Biochemist: A binder has to displace water from a patch where aromatic rings lie among charged and polar groups, covering the rings while still giving the polar groups partners. Here that patch belongs to an inclusion body protein from Pseudomonadota, and the binder is a helical minibinder of 63 residues.

The target sequence, possibly one domain of the protein, is: MSNIVNIEMVFDTQTILNKYPSPSQNSGQPTGIAHQDVYMVAESRFVTGGQASADLAVKAEVDDVIRWRALSLSSNVSQSVIVYKIQKFSGSQVTSIPVPTESRPWVPIPNQNADKVVDPLNYTAQQIPNYYLGCNVTDTGTENYQVWFYITEQVSGNQVKTLGYFYWDPVIQVS

The starting binder is: MSRHMEQAIEILEKIAEENPGASKKELNKLFLKEAEKYGMDTETDFFKFYLKEALDYVEELRK

A model of the two together, with the target as the first chain:
């Protein structure tokens, strides 16, 4: 039975913006960043090294599924991150091309009580969107890949502004 | 800078040491041959941008 390897990428977006104050405004030519302000996590059974770092190494097998999703440490207050491309740069092509995907899982969301206070022990399941890039593992080898993302900032109400385009370059091994 | 850009710069610096006086165009050709050994996809628009950025960086360092 194949596994689903979920990789959660947590971005310190304000620190990235501080370090790269003139980022690319061209989605085809993102600014490459150092491996310091992104924290990649996966289930420990898939991790071979670099847990909670920009250098997360995971193991996968042919027919496994890999899914990457992203979260800004801004927690939807002002900044968000959207990963828009994941691609091989060097090494072996070991996955299908990751594609943007949205699912709508049922997620328990705590309710308000009669006093309009959130009660964390009482929930209603709600469908919420879950955006990720997903692919299948198709071959063995080591793939040096890139994760391309952009950072947005809320400027007023539902108006958001794209601040720049970036990438960094982790690795995956398939045995 | 990204790890891939660091790698490109290291490769180009070695090529430049081995080929004193090589033009930017000559370094480009030699890098393309070397990139094949690493399984790089040299035909993408990103790779062309990446190589241009690395060449510009190395050229500036040699001044």
């Amino acid at each position: 039975m194949s596994n689903i390897v979920n990789i959660e990428m947590v971005f310190d977006t304000q620190t990235i913006l501080n370090k790269y104050p003139s980022p690319s405004q061209n989605s085809g030519q993102p600014t490459g960043i150092a491996h310091q302000d992104v924290y990649m996590v996966a289930e420990s059974r898939f991790v071979t090294g670099g847990q909670a770092s920009a250098d997360l190494a995971v193991k996968a097998e042919v027919d496994d599924v890999i899914r990457w999703r992203a979260l800004s440490l801004s927690s939807n207050v002002s900044q968000s991150v959207i990963v828009y491309k994941i691609q091989k740069f060097s090494g072996s092509q070991v996955t299908s091309i990751p594609v943007p995907t949205e699912s709508r899982p049922w997620v328990p969301i705590p309710n308000q009580n009669a006093d309009k206070v959130v009660d964390p022990l009482n929930y209603t399941a709600q469908q919420i969107p879950n955006y990720y890039l997903g692919c299948n593992v198709t071959d063995t080898g080591t793939e040096n890949y890139q994760v391309w993302f952009y950072i947005t900032e809320q400027v007023s109400g539902n108006q958001v502004k794209t601040l720049g385009y970036f990438y960094w370059d982790p690795v995956i091994q398939v045995s | 800078m990204s790890r891939h850009m660091e790698q490109a710069i290291e490769i180009l610096e070695k090529i430049a040491e081995e080929n004193p006086g090589a033009s930017k165009k000559e370094l480009n050709k030699l890098f393309l041959k070397e990139a094949e050994k690493y399984g790089m996809d040299t035909e993408t628009d990103f790779f062309k941008f990446y190589l241009k950025e690395a060449l510009d960086y190395v050229e500036e360092l040699r001044k």

How do they meet?

Structural biologist: All the structures and binding effects here are computed, and only experiments could confirm them. The site combines strands, carrying the target's K88, F89, Q146, W148 and Y167, with loops carrying its H35, D55 and D169. The binder meets it with its N-terminal region, the end of helix 2, the following loop and helix 3. Each round is built on and compared with the baseline, the best design so far.

Biochemist: What does M1F do, at the binder's N-terminus?

Structural biologist: It is predicted to be deleterious. M1 only grazes the target's Y20, G32, I33 and A34, yet with phenylalanine the binder has no reliable placement. A rigid ring may fit this edge less easily than flexible methionine, though such light contacts explain little. The starting design remains the baseline.

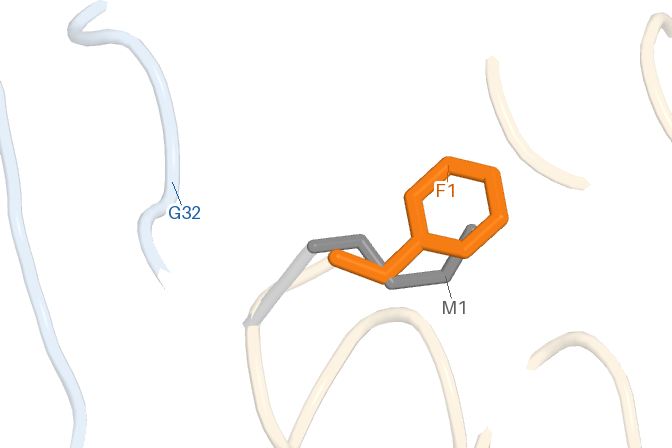
M1F beside the target's G32, with the old side chain gray, the new one orange and target residues blue. Each close-up shows one of several predicted models, with close polar atoms joined by dashes; only those that persist from model to model count as bonds in the text.

Biochemist: And G39L, in the loop after helix 2?

Structural biologist: Predicted binding is essentially unchanged, so glycine stays. Leucine keeps the backbone hydrogen bond to the target's K88 and adds packing against its G91. The binder's D41 gains a backbone-to-backbone hydrogen bond with target F89, while the binder's H4 loses a hydrogen bond to target D169. The gains and the loss may cancel.

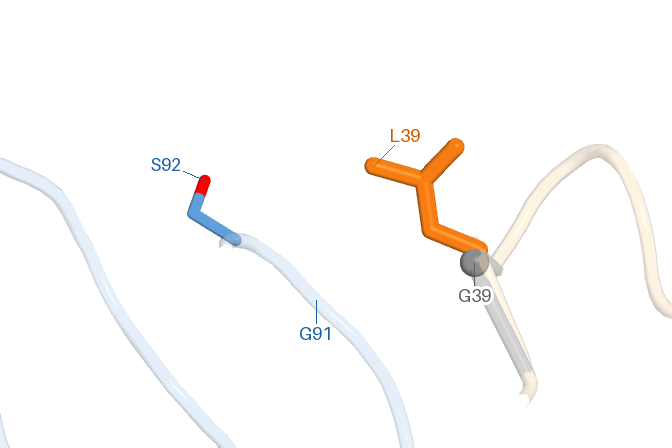
G39L with the target's G91 and S92.

Biochemist: How does F47W fare in helix 3?

Structural biologist: Predicted binding is greatly reduced, and the mutation is dropped. F47 rests against the target's F89, whereas the tryptophan variant has no dependable bound arrangement. Both side chains are aromatic, so I infer that size and shape matter here.

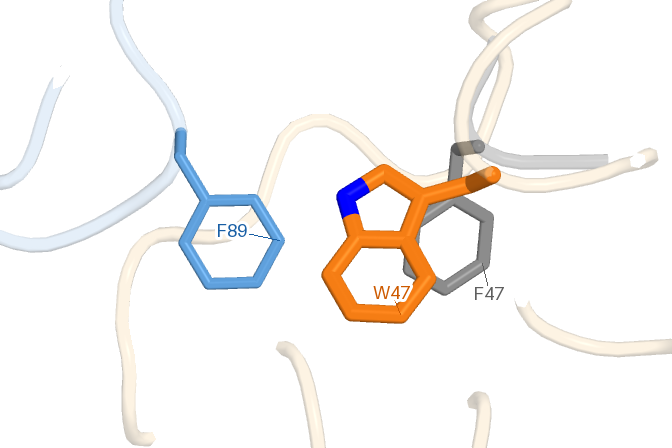
F47W next to the target's F89.

Biochemist: What about R3E/F47V, which changes helices 1 and 3 together?

Structural biologist: The pair is predicted to be strongly deleterious and is not kept. R3 lies against the target's H35, forms a salt bridge with D55 and makes a backbone hydrogen bond to D169. The variant cannot be placed with confidence. Glutamate would bring negative charge toward those aspartates, and valine would remove a ring from target F89, but either mutation could be responsible.

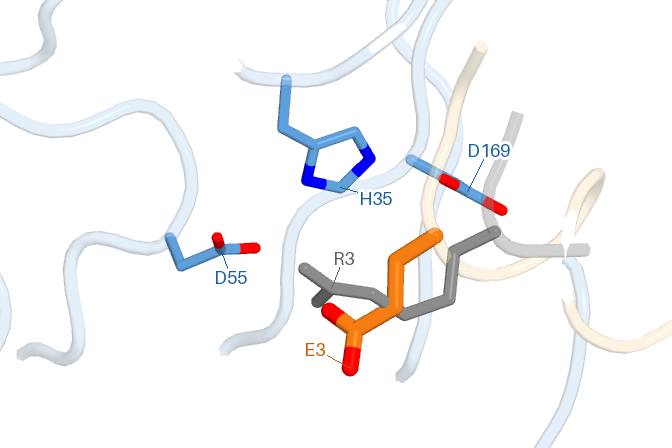
R3E with the target's H35, D55 and D169.

Biochemist: What comes of G39N/F49W, in the loop and helix 3?

Structural biologist: Predicted binding is improved, and both mutations enter the baseline. N39 retains the backbone hydrogen bond to the target's K88 and now touches its G91. W49 leans on target Q29, as phenylalanine did, and the backbones of binder D41 and target F89 become hydrogen bonded. Leucine at 39 gave the same new loop contacts without a net gain, so the larger ring at 49 may contribute, but neither mutation is tested alone.

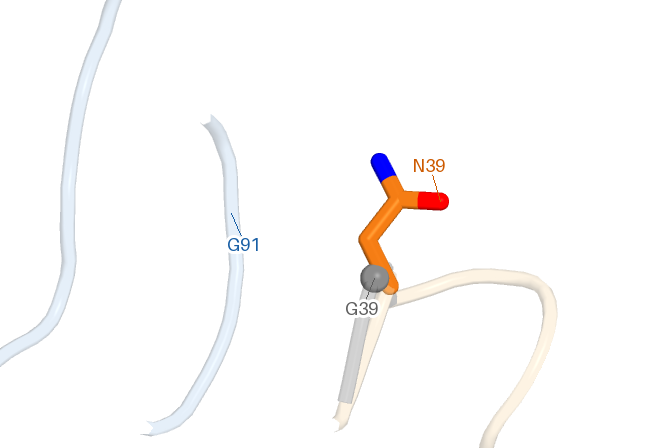
G39N beside the target's G91.

Biochemist: What is the effect of H4N, near the start of helix 1?

Structural biologist: It is predicted to be beneficial and is carried forward. H4 packs against the target's F89, Q146 and D169 and hydrogen bonds to the latter two. N4 keeps those bonds, including the backbone bond to D169, and adds one to target N144. It gives up packing on Q146, and the binder's S2 loses its bond to D169. The compact amide, both a donor and an acceptor, may suit this polar cluster better than a ring.

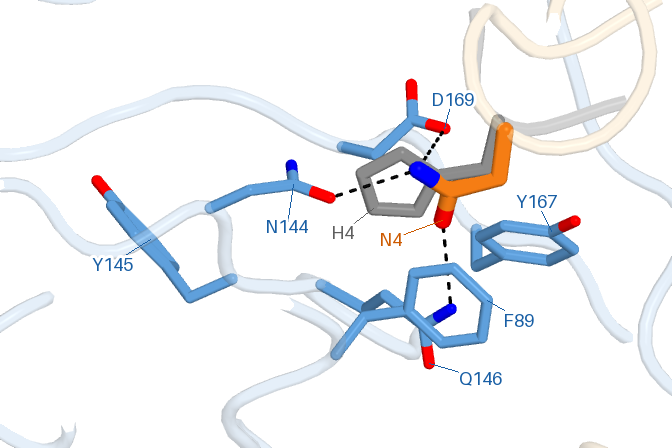
H4N among the target's F89, N144, Q146 and D169.

Biochemist: And Y50V, in helix 3?

Structural biologist: Predicted binding is sharply reduced, so tyrosine stays. Y50 sits against the target's F89, and with valine no convincing complex emerges. A short, branched side chain probably cannot reach as far, and valine is also less favorable in a helix.

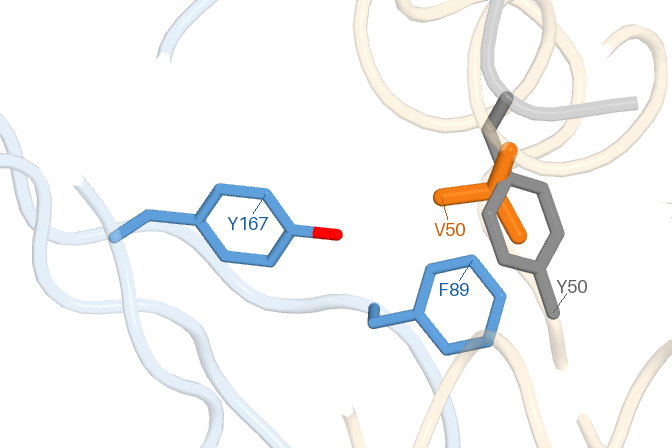
Y50V with the target's F89 and Y167.

Biochemist: What happens with F46Q, a turn earlier in that helix?

Structural biologist: It is predicted to be strongly deleterious, and the baseline stands. F46 contacts the target's F89, Q146, W148 and Y167. Glutamine keeps all but Y167, and the binder's S2 even regains its hydrogen bond to target D169. Similar contacts can hide different chemistry: burying an amide among aromatic rings probably costs hydration without enough in return.

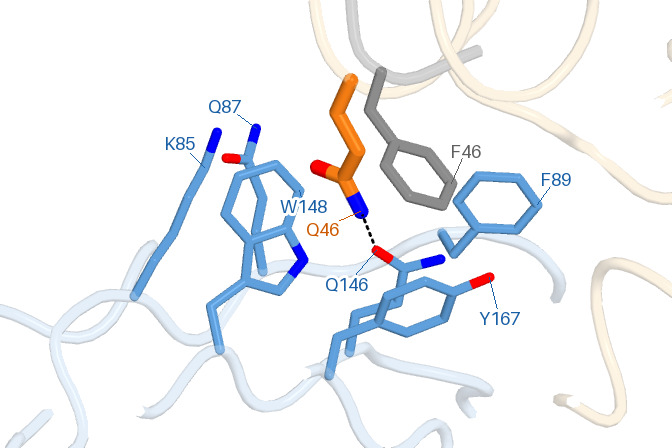
F46Q amid the target's F89, Q146, W148 and Y167.

Biochemist: Back at the N-terminus, what does M1L give?

Structural biologist: Reduced predicted binding, so methionine is retained. Leucine brushes the same target residues, Y20, G32, I33 and A34, just as lightly. The contacts do not explain the difference, and ring rigidity cannot account for both replacements tried here.

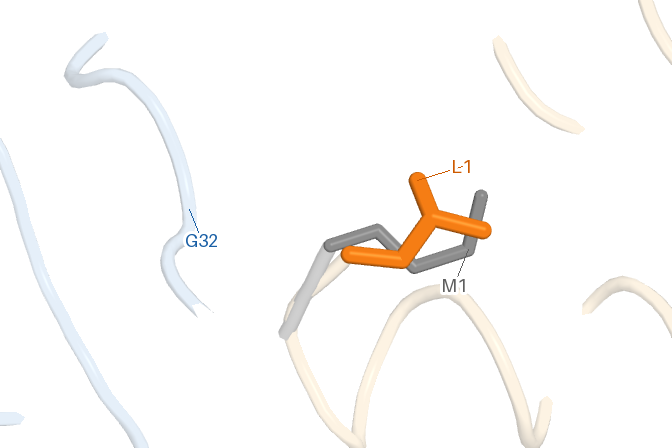
M1L near the target's G32.

Biochemist: How does the round with S2N/N4F turn out?

Structural biologist: Predicted binding is much reduced, and neither mutation is kept. S2, in the N-terminal loop, nestles against the target's G32 and Y167 and hydrogen bonds to that tyrosine. N4 bonds to the target's N144, Q146 and D169. The variant's position on the target is uncertain. Phenylalanine cannot replace the amide's hydrogen bonds, and asparagine may crowd position 2, but their effects cannot be separated.

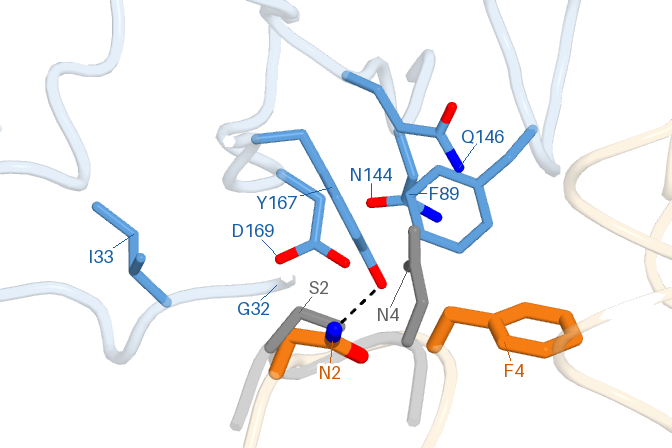
S2N/N4F with the target's G32, F89, N144, Q146, Y167 and D169.

Biochemist: And S2K on its own?

Structural biologist: That is predicted to be highly deleterious, so serine stays. Its close fit against the target's G32 and Y167 gives way to a complex too uncertain to interpret. This round does isolate position 2, and suggests that a long, charged chain cannot stand in for a small hydroxyl-bearing one.

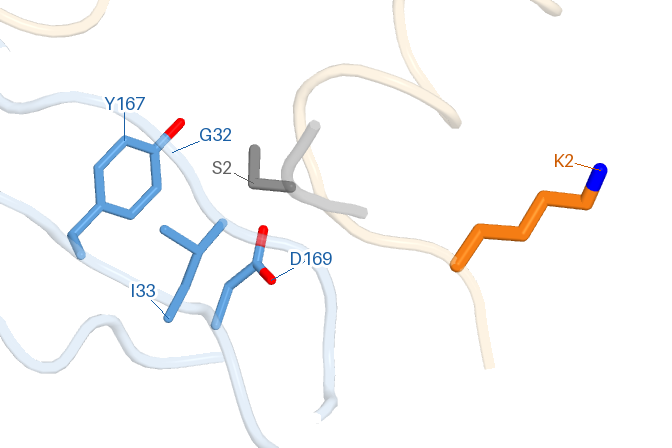
S2K, laid onto the earlier design's pose, with the target's G32, I33, Y167 and D169.

Biochemist: What about the two loop mutations S2I/D41V?

Structural biologist: Together they greatly reduce predicted binding and are discarded. Again there is no trustworthy placement. Isoleucine lacks the hydroxyl that S2 offers to target Y167, and valine cannot make the salt bridge that D41 forms with target K88. The result fits a preference for serine at 2, but leaves the separate importance of D41 open.

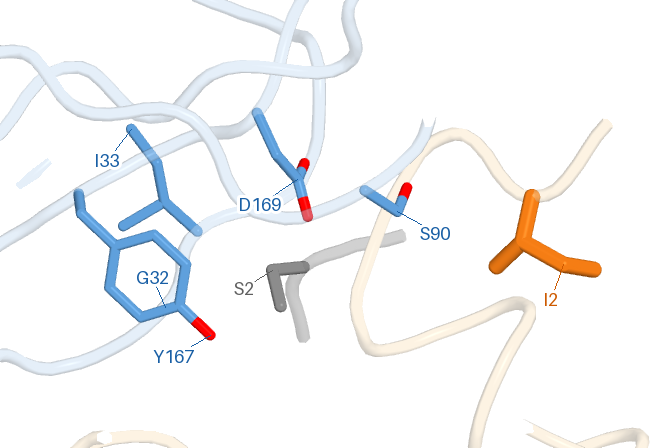
S2I, superimposed on the earlier design's pose, near the target's G32, I33, Y167 and D169.

Biochemist: What does A8V do in helix 1?

Structural biologist: It is predicted to be beneficial and joins the baseline. A8 makes no consistent contact, whereas valine reaches the target's F89. The binder's Y50 also gains packing and a hydrogen bond with target Y167, and S2 recovers its bond to target D169. In exchange, the binder's N4 loses its side-chain bonds to N144 and D169, and D41 its backbone bond with F89. Fuller burial of the target's rings plausibly outweighs those losses.

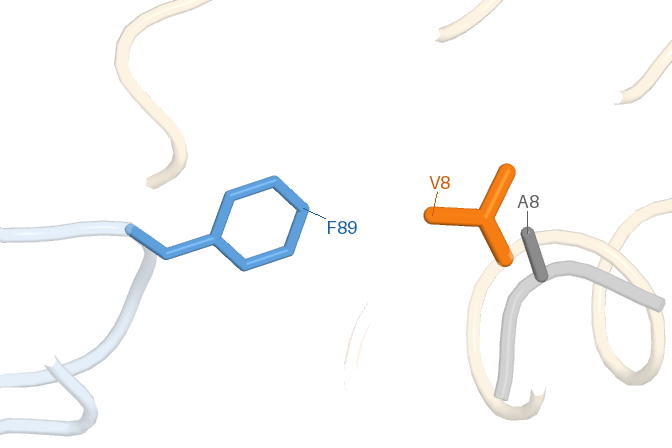
A8V beside the target's F89.

Biochemist: How does F46Y compare?

Structural biologist: It is predicted to be neutral, and phenylalanine remains. In this baseline F46 touches the target's F89, Q146 and W148. Tyrosine keeps the latter two and adds a hydrogen bond to Q146, but loses F89. It seems an even trade, with the ring preserving what glutamine could not.

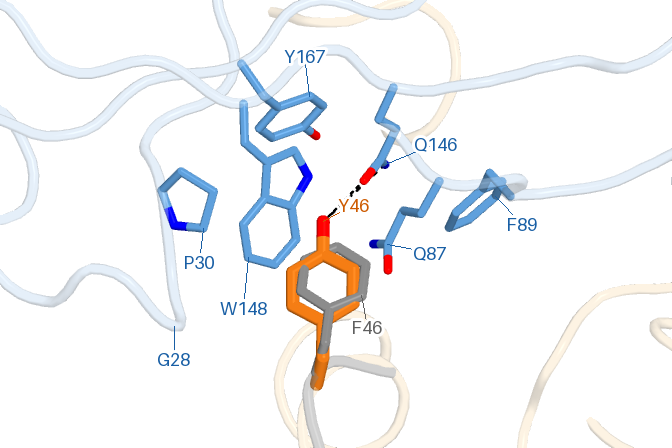
F46Y with the target's F89, Q146, W148 and Y167.

Biochemist: And N39Q, which lengthens that loop side chain by a methylene?

Structural biologist: Predicted binding is about the same, so N39 stays. Both amides rest on the target's G91 and keep the backbone hydrogen bond to its K88. That bond survives with every residue tried here, which may explain the position's tolerance.

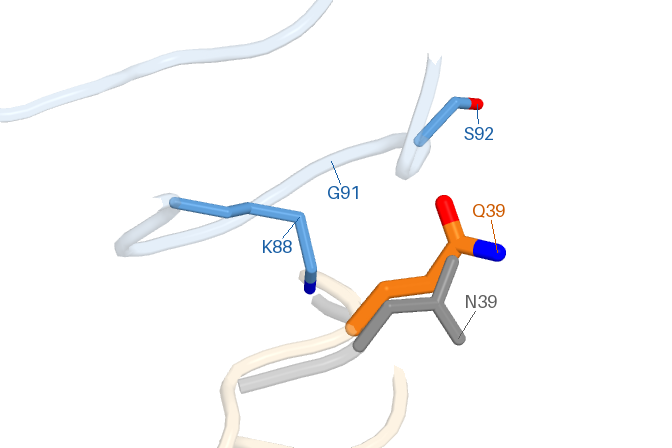
N39Q near the target's K88, G91 and S92.

Biochemist: What is the outcome of R3E/F46L?

Structural biologist: The combination is predicted to be strongly deleterious and is not adopted. In the baseline, R3 packs against and hydrogen bonds to target H35 and pairs with D55, while F46 lies against target F89, Q146 and W148. The variant has no well-defined binding mode. Both rounds containing R3E fare badly, consistent with charge repulsion, but each also removes an aromatic ring, so the cause is unresolved.

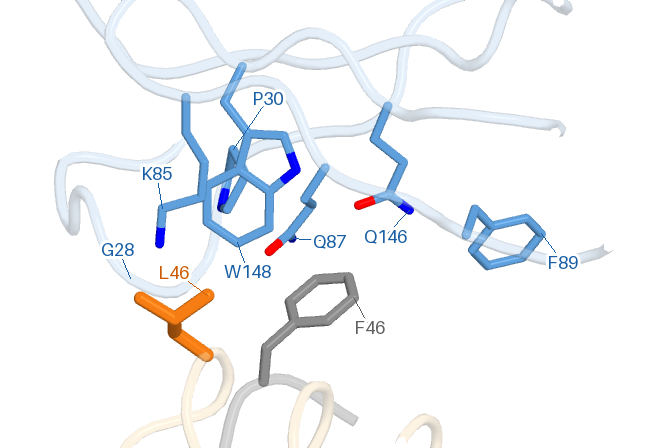
F46L among the target's P30, Q87, F89, Q146 and W148.

Biochemist: Which design comes out best overall?

Structural biologist: The one carrying H4N/A8V/G39N/F49W. Its predicted binding is greatly improved over the start, and its interface is modelled with confidence.

Its sequence is: MSRNMEQVIEILEKIAEENPGASKKELNKLFLKEAEKYNMDTETDFFKWYLKEALDYVEELRK

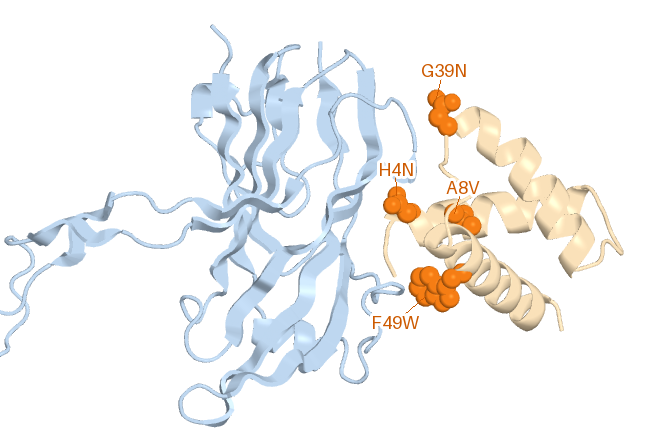
The whole final complex, with the target pale blue, the binder pale orange and the side chains that differ from the start as orange spheres.

Biochemist: So what does this target want from a binder?

Structural biologist: The predictions favor a hydrophobic enclosure around the target's F89, built from the binder's V8, M40, F46, F47 and Y50. They favor phenylalanine or tyrosine at 46, phenylalanine over tryptophan at 47, and tyrosine over valine at 50, where it also reaches target Y167.

Beside that cluster they favor matched polar groups on the binder: a small serine at 2 for target Y167 and D169, arginine at 3 for target H35 and D55, and asparagine at 4 for target Q146. The binder's D41 pairs with target K88 and its W49 covers target Q29, though neither contribution is isolated, and position 39 appears permissive.

The changes to avoid are a polar amide at 46, a short branched residue at 50, extra bulk at 2 or 47, phenylalanine or leucine in place of M1, and probably a negative charge at 3.